# Mutating a minibinder against DEKNAAC103454

The binder covered a loop-rich surface of DEKNAAC103454, a protein from Saccharomycetales. On this surface, an aromatic patch built around a tryptophan lay beside a cluster of acidic side chains.

Target sequence, possibly one domain of the protein: MTQSNFPKAIVFDLDYTFWPCWCDAHISTPIRVQGKEIIDAKKFRVKLYPDVVPILEYLKERNVKIYTASRTGTPRIAQKMLKLFELDSYIDGSEWGYNSKVEHINRLVTRHNKDLDEEDKEYLKYEDMCLFDDEYRNSDVERLGVTFCHLVDEKLTWVDFRKGIQGWCSGVRAD

Starting minibinder, 63 residues with three helices: MLSPRDLRIAREALQRLQRSPGGPDGADFRDPAALEEYLEQKARKHPKHRDFYRAMIRLLRAQ

Structure prediction before any mutation:
């Protein structure tokens, strides 16, 4: 379908989006998996928010690109958590570092478009993208044309996911 | 309640927030009152980490 009725790519934050913690503050290494939980060195247990995997599966079925962007001070812990939760097969790319989400998105778009011409149907424009994030201060991505989808309850849920997609569809994402 | 190591981590987390102001419409974490309110909301919403967020609030108030 050439008419866009769904975003081509979705960018997710990690902390308080996929899992209920700041991994650079609340997770002590080493970590291991036990069942559906990660257990850290202090016996803290964390699991994915329940809607995360179903939403990622929904997006893969629709051939939507799935990206992550995180400002965590411990990207190696976050990467290991993604691996232990078996999420790496869903994720098409990730950006890390103290940079703004604007810079993260710019790097994702550059990488996505590396071998594409602007006429290519898979060419990614900022307006084709949503960012789901628990931190409202990351709404500066809207200056690029990305739809910012605030996770007010600080977890990814179907309710907020559908609300974000509907906001993108209606074109209220910037204003 | 927090270990000395965890207090150091809390201090680093606080400094990171103070150095990284919000977006154009976000909260200005250079304002201590705005940052304290943010941390109070985190403590209420996330009881498993309440002591950590409260330690950050105490560190902020001590500045």
């Amino acid at each position: 379908m050439t008419q866009s009725n769904f975003p081509k790519a979705i960018v997710f934050d990690l902390d308080y989006t996929f899992w209920p913690c700041w991994c650079d503050a609340h997770i002590s290494t080493p970590i291991r998996v036990q069942g559906k939980e990660i257990i850290d060195a202090k016996k803290f247990r964390v699991k994915l928010y329940p809607d995360v995997v179903p939403i990622l599966e929904y997006l893969k079925e629709r051939n939507v690109k799935i990206y992550t962007a995180s400002r965590t001070g411990t990207p190696r812990i976050a990467q290991k958590m993604l691996k232990l939760f078996e999420l790496d097969s869903y994720i098409d790319g990730s950006e890390w570092g103290y940079n703004s989400k604007v810079e993260h998105i710019n790097r994702l778009v550059t990488r996505h478009n590396k071998d594409l011409d602007e006429e290519d149907k898979e060419y990614l424009k900022y307006e084709d993208m949503c960012l789901f994030d628990d931190e409202y201060r990351n709404s500066d991505v809207e200056r690029l044309g990305v739809t910012f989808c605030h996770l007010v309850d600080e977890k990814l849920t179907w309710v907020d996911f559908r609300k974000g997609i509907q906001g993108w569809c209606s074109g209220v994402r910037a204003d | 309640m927090l270990s000395p190591r965890d207090l150091r981590i809390a201090r680093e987390a606080l400094q990171r927030l103070q150095r990284s102001p919000g977006g154009p419409d976000g909260a200005d974490f250079r304002d201590p009152a705005a940052l304290e309110e943010y941390l109070e909301q985190k403590a209420r919403k996330h009881p498993k980490h309440r002591d950590f967020y409260r330690a950050m609030i105490r560190l902020l108030r001590a500045q």

All structures and outcomes here were computed, so the rankings reflect predicted interfaces and not measured affinities.

In the starting model, binder Y38, K42, F52, Y53 and M56 gathered around target W22, and binder K42 also formed salt bridges with target D134, E135 and E154. The target's own K42 lay near binder helix 1. Each variant was made from the working design, meaning the best one so far.

## D25Y+H46Y+M56F

D25Y+H46Y+M56F ranked far lower than the starting design. Binder D25 had rested on target Y136, binder M56 on target W22, and binder H46 on target Y16 while hydrogen-bonding to target E154. The larger rings may have crowded these sites, but the variant had no reliable pose to confirm this.

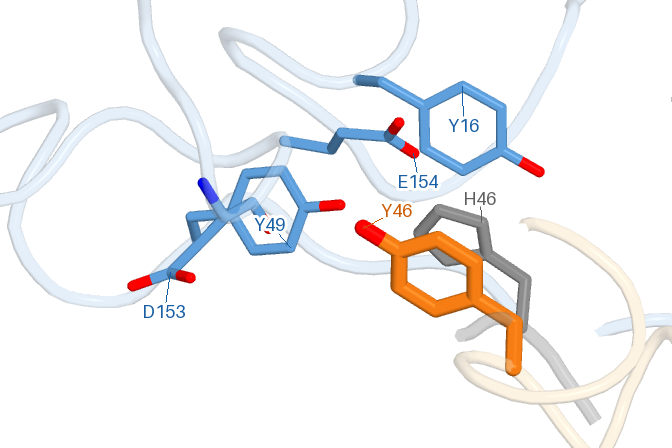
H46Y is overlaid on the earlier pose, with the old side chain gray, the new one orange, and target Y16, Y49, D153 and E154 blue. Each close-up shows one of several predicted models, with close polar atoms joined by dashes; the description keeps to bonds found in a majority of the models.

## I9N+P24A+F52Y

Predicted binding was much weaker with I9N+P24A+F52Y, and the binder's placement became uncertain. Binder I9 had touched target A25, and binder P24 target D140. F52, on binder helix 3, had nestled against target W22, A25 and H26, where an added hydroxyl may have been hard to accommodate.

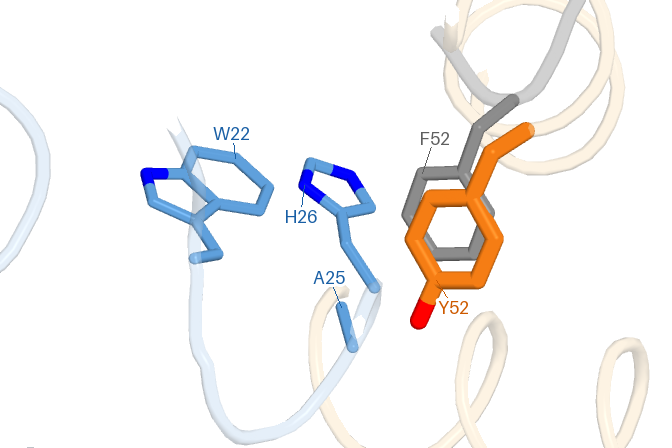
F52Y is shown with target W22, A25 and H26.

## P24K+D25M+F52T

P24K+D25M+F52T had a strongly negative predicted effect. The small, polar T52 reached target H26 but not W22 or A25, and the mutated loop residues only grazed target Y136. Binder K42 also lost its salt bridge to target E135. Poorer coverage of the aromatic patch plausibly contributed.

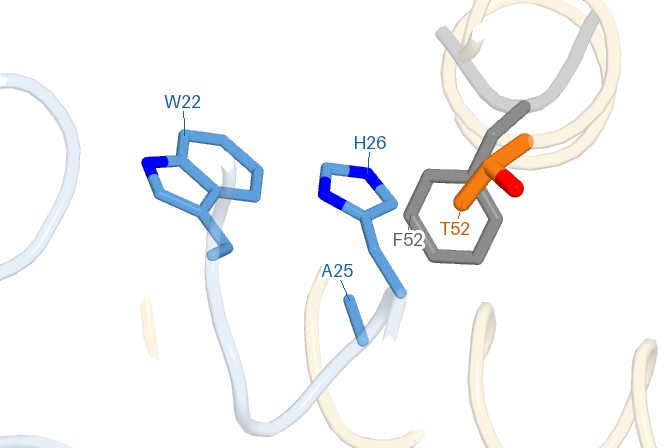
F52T appears beside target W22, A25 and H26.

## G26S+F29L+K42Q+F52D

G26S+F29L+K42Q+F52D was predicted to weaken binding severely, and no dependable pose emerged. K42Q removed the positive charge facing the target's acidic cluster, while F52D put a negative charge where a ring had met the aromatic patch. Either could have been costly, as could altering the loop, where binder F29 had leaned on target R137.

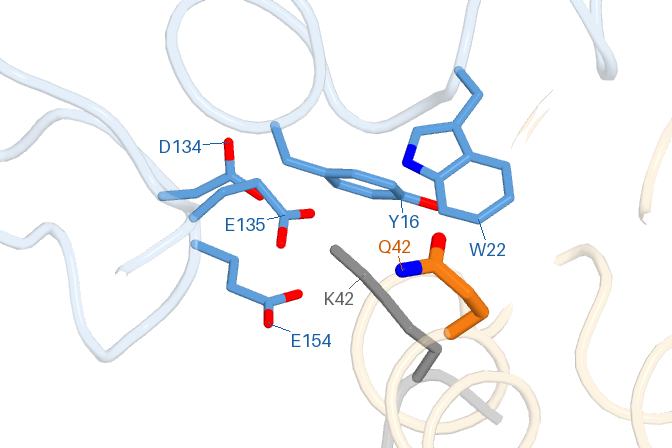
K42Q is overlaid on the earlier pose near target W22, D134, E135 and E154.

## K42R+H49Q+M56I

The K42R+H49Q+M56I variant ranked much lower and could not be placed with confidence. Binder H49 had hydrogen-bonded to the backbone of target P20 and lain against target C21, H26 and F44. K42R preserved charge and M56I preserved hydrophobicity, but both changed the shape presented to target W22. The cause remained unresolved.

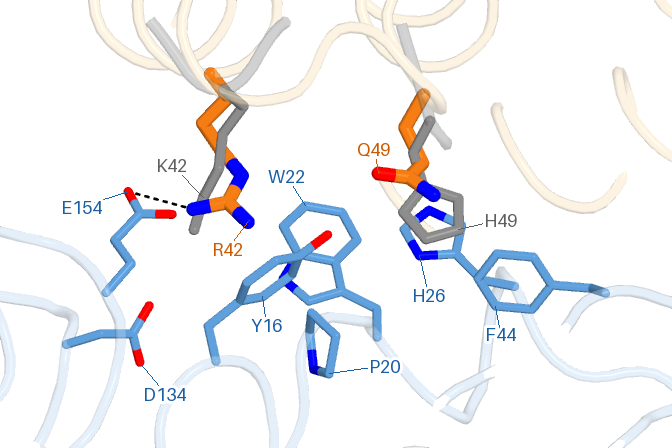
K42R and H49Q are shown among target P20, W22, H26, F44, D134 and E154.

## R16W+F52Y+Y53I

R16W+F52Y+Y53I was predicted to impair binding greatly. R16W removed the charge paired with target D24, and Y53I removed both a ring against target W22 and H26 and a hydroxyl bonded to target Y16. Without a trustworthy pose, these losses and the hydroxyl added by F52Y were only candidate explanations.

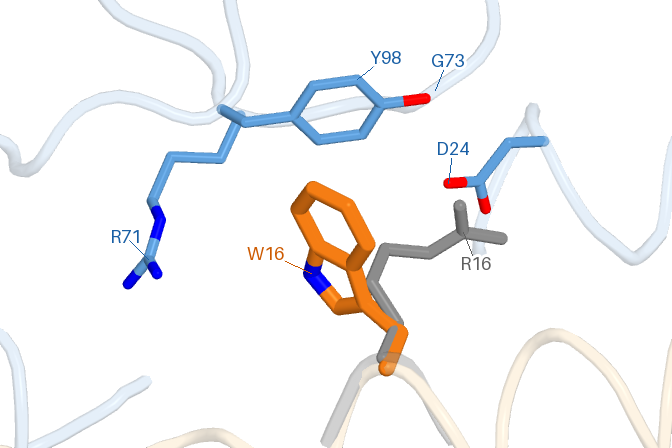
R16W is overlaid on the earlier pose near target D24, R71, G73 and Y98.

## A13G+P24I+K42P+M56E

For A13G+P24I+K42P+M56E, the predicted effect was sharply negative, with no convincing pose. Glycine and proline tend to destabilize helices, and here they entered binder helices 1 and 2. K42P also removed the charge serving the target's acidic cluster, and M56E replaced a hydrophobic neighbor of target W22 with a carboxylate.

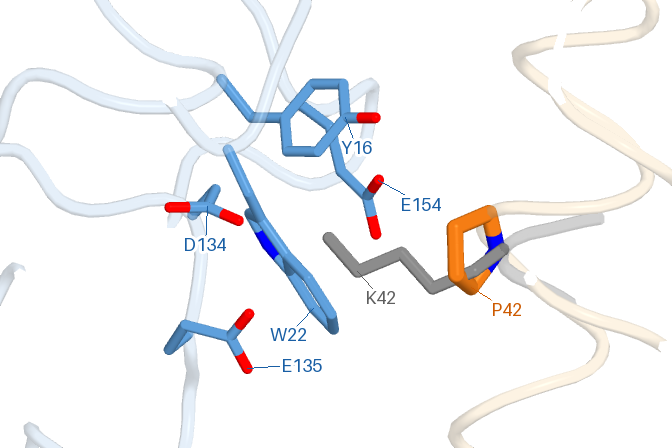
K42P is overlaid on the earlier pose beside target W22, D134, E135 and E154.

## D6L+P24V+F52N

D6L+P24V+F52N gave far weaker predicted binding and an uncertain pose. Leucine could not reproduce the salt bridge from binder D6 to target K42, and asparagine offered little of the nonpolar surface that binder F52 had laid against target W22, A25 and H26.

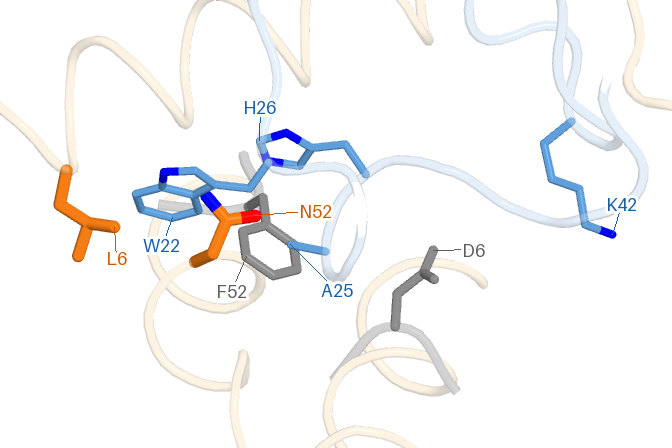
F52N and D6L are shown with target W22, A25, H26 and K42.

## G23Y+K42L+K45N+H49N

G23Y+K42L+K45N+H49N ranked far lower, leaving the starting sequence as the working design. Binder K42 and K45, both on helix 2, had paired with target E154, so neutralizing them probably reduced charge complementarity. H49N also removed the ring against target H26 and F44. No reliable complex was obtained.

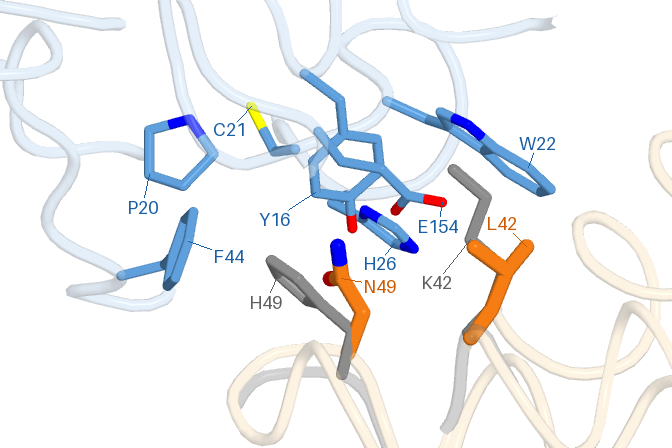
H49N and K42L are overlaid on the earlier pose near target P20, W22, H26, F44 and E154.

## E12D+P24A+K45R

E12D+P24A+K45R was predicted to improve binding and became the working design. Like lysine, binder R45 paired with target E154 and hydrogen-bonded to the backbone of target V152. Binder position 12 still had no steady contact, and position 24 left target D140 to brush target R137.

Elsewhere, binder P21 settled against target R71 and Y98, while binder H49 lost its contacts with target P20 and C21. Removing a proline may have let the loop resettle, although P24A was not isolated and had also appeared in a much poorer combination.

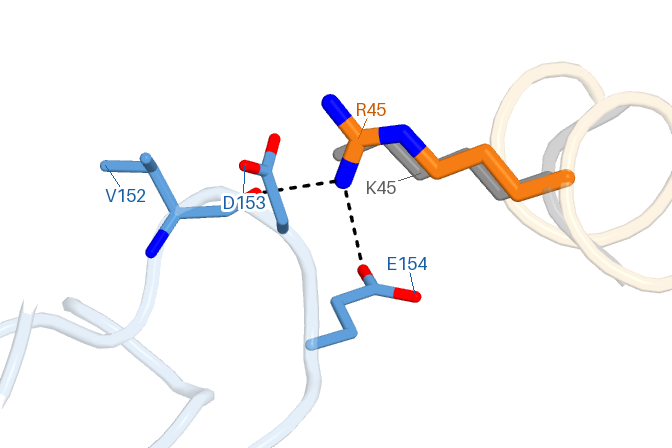
K45R is shown with target V152, D153 and E154.

## M1Q+R5E+S20R

With M1Q+R5E+S20R, predicted binding was much weaker than for the new working design. R5E removed a like charge near target K42, binder R20 gained a salt bridge to target D24, and binder L17 met target W22. Position 1 stayed out of contact. Binder P21 did lose its packing against target R71, but the contacts explained so large a drop poorly.

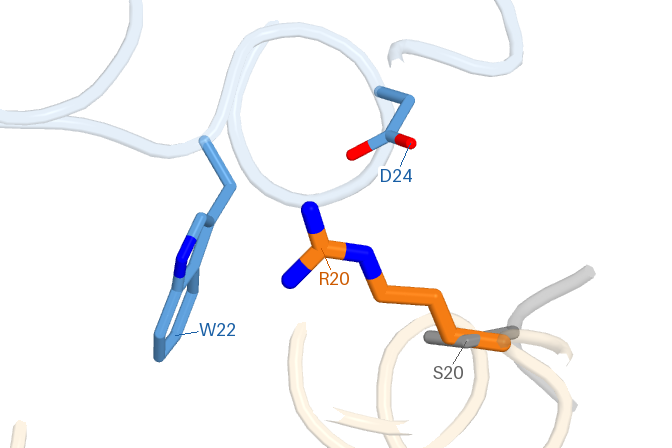
S20R appears near target W22 and D24, with the old binder overlaid on the new pose.

## S20Q+R45K+F52Y+M56F

The predicted effect of S20Q+R45K+F52Y+M56F was strongly negative, and the pose was unreliable. Binder S20 had made only glancing contact, and lysine at binder position 45 had previously paired with target E154. Crowding around target W22 by F52Y and M56F was one possible cause.

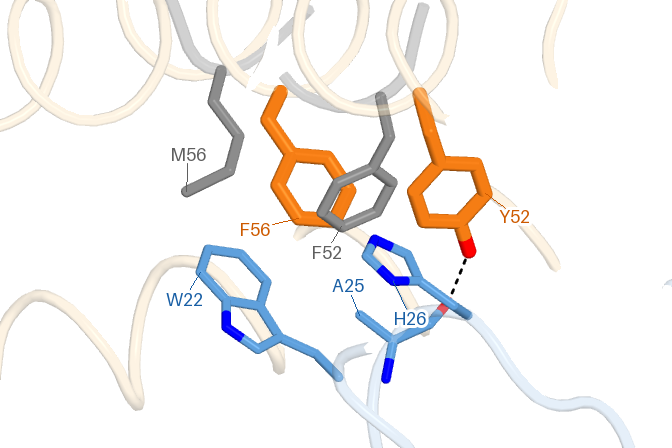
F52Y and M56F are shown with target W22, A25 and H26.

## R5E+I9K+L17Q+H46K

R5E+I9K+L17Q+H46K was predicted to strengthen binding, and all four mutations were carried forward. On binder helix 1, E5 turned a likely repulsion from target K42 into a salt bridge. Binder K9 kept the contact with target A25 and added a hydrogen bond to the backbone of target I27, while binder Q17 settled against target W22.

Binder K46 stayed against target Y16 and replaced histidine's hydrogen bond to target E154 with a salt bridge. Better charge matching plausibly helped, but no single mutation could be credited, and R5E had also occurred in a far lower-ranked variant.

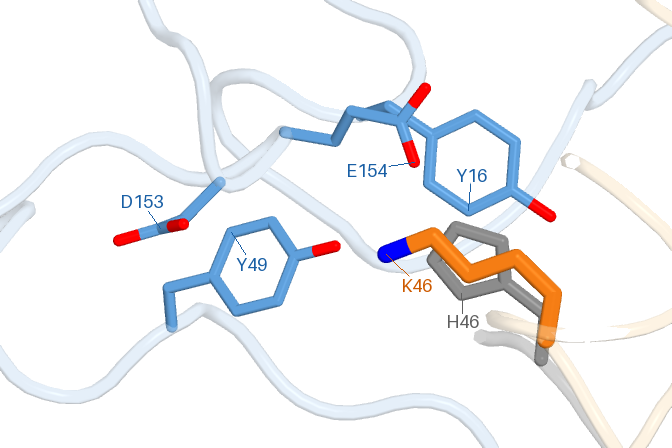
H46K is shown with target Y16, Y49, D153 and E154.

## R19N+G23Y+Y38W+F52V

R19N+G23Y+Y38W+F52V ranked much lower than the updated working design. Binder W38 still met target W22 but lacked tyrosine's hydrogen bond to target E135, and binder V52 reached only target H26. The backbone bond from binder G23 to target D140 disappeared, as did the salt bridge from binder K42 to target D134. New contacts, including binder N19 against target Y98, evidently did not compensate.

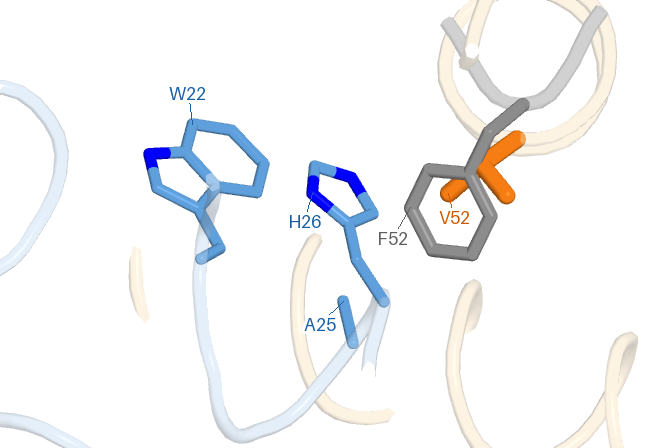
F52V appears beside target W22, A25 and H26.

## S3N+K9E+S20M+R45M

S3N+K9E+S20M+R45M was predicted to weaken binding greatly. R45M abolished a salt bridge to target E154, and S3N a hydrogen bond to target K42. Binder E9 paired with that lysine but left target A25 and I27. Binder M20 lay against target R71, Y98 and R137, yet the backbone bonds from binder positions 16 and 20 to target Y98 were lost, suggesting that its bulk displaced the loop.

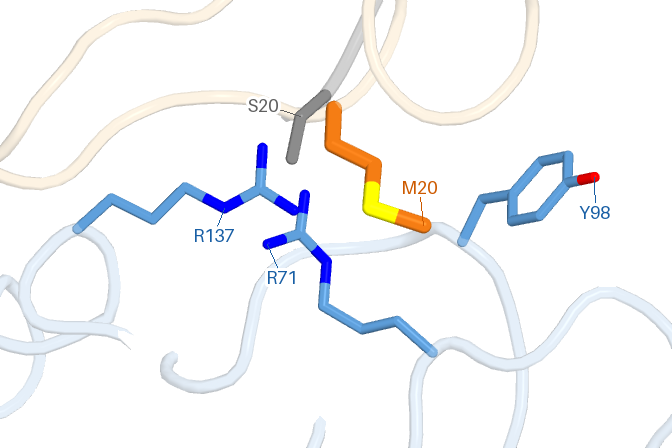
S20M is shown with target R71, Y98 and R137.

## Y38F+F52I+Y53M

Predicted binding became far weaker with Y38F+F52I+Y53M. Without their hydroxyls, binder positions 38 and 53 lost hydrogen bonds to target E135 and Y16, respectively. Binder I52 retained only target H26, and binder M53 only target W22. Hydrophobicity alone therefore seemed insufficient at this patch.

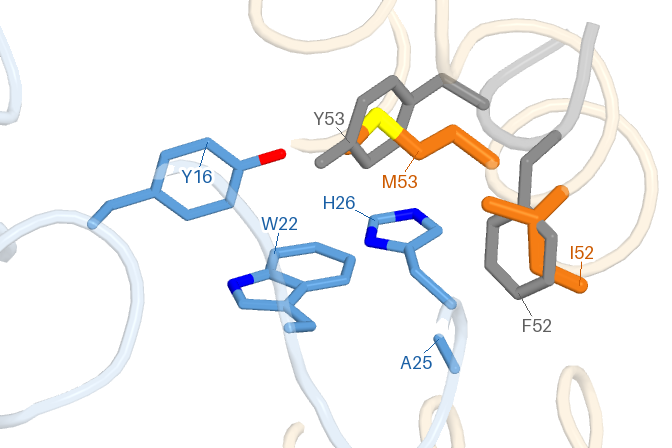
Y53M and F52I appear with target Y16, W22, A25 and H26.

## R16A+Y38N+K46V+Y53F

R16A+Y38N+K46V+Y53F had a large negative predicted effect, and the binder shifted. Binder A16 only skimmed target Y98, and binder N38 made no steady contact. Binder V46 and F53 both touched target Y16, but the former lost the salt bridge to target E154 and the latter the hydrogen bond to Y16. Together, the lost contacts may have held the earlier pose.

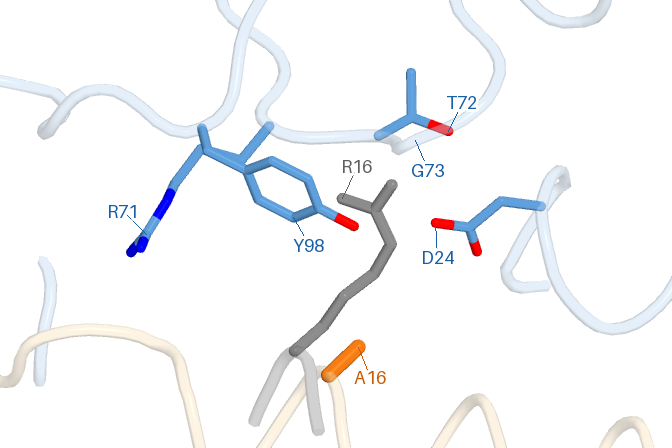
R16A is shown near target D24, R71, T72, G73 and Y98.

## A24P+K42R+R45K+K46H

A24P+K42R+R45K+K46H was predicted to impair binding severely. Binder P24 lost alanine's backbone hydrogen bond with target R137, perhaps because proline restricts the backbone and lacks an amide hydrogen. Binder P21 also came away from target R71, Y98 and N99. Binder R42 paired with target E154 but no longer with D134, and binder H46 offered target E154 a hydrogen bond in place of a salt bridge.

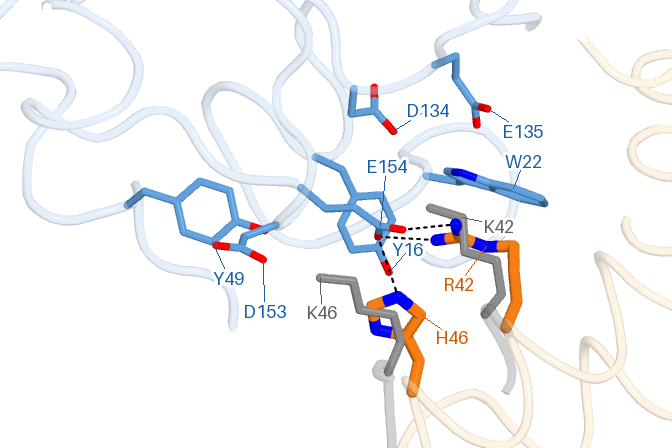
K42R and K46H are shown among target Y16, W22, D134, E135 and E154.

## The final design and what the predictions favored

The best design overall combined E12D+P24A+K45R with R5E+I9K+L17Q+H46K. It ranked higher than the start and had a confidently predicted interface.

Final sequence: MLSPEDLRKARDALQRQQRSPGGADGADFRDPAALEEYLEQKARRKPKHRDFYRAMIRLLRAQ

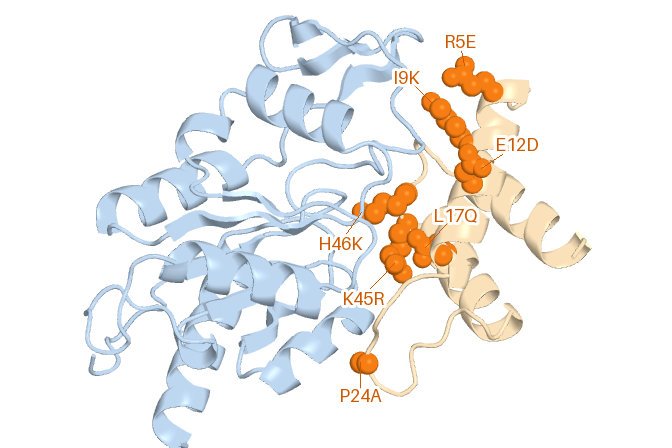
The final complex shows the target in pale blue and the binder in pale orange, with side chains that differ from the start as orange spheres.

Because mutations always came in groups, preferences at single positions remained inferences. Around target W22, the predictions favored binder F52 and M56 for packing, along with Y38 and Y53, whose hydroxyls reached target E135 and Y16. Facing the acidic cluster, they favored lysine at binder position 42 and positive side chains at 45 and 46.

Along binder helix 1, acidic E5 and D6 suited target K42, and binder K9 offered both packing and a hydrogen bond. In the following binder loop, compact S20, G23 and A24 accompanied backbone bonds to target Y98, D140 and R137, with binder P21 resting against target R71 and Y98.

The predictions disfavored combinations that replaced binder F52, even with tyrosine, removed the interface tyrosines, substituted binder K42, even with arginine, neutralized binder positions 45 or 46, or put bulky side chains into the loop after helix 1.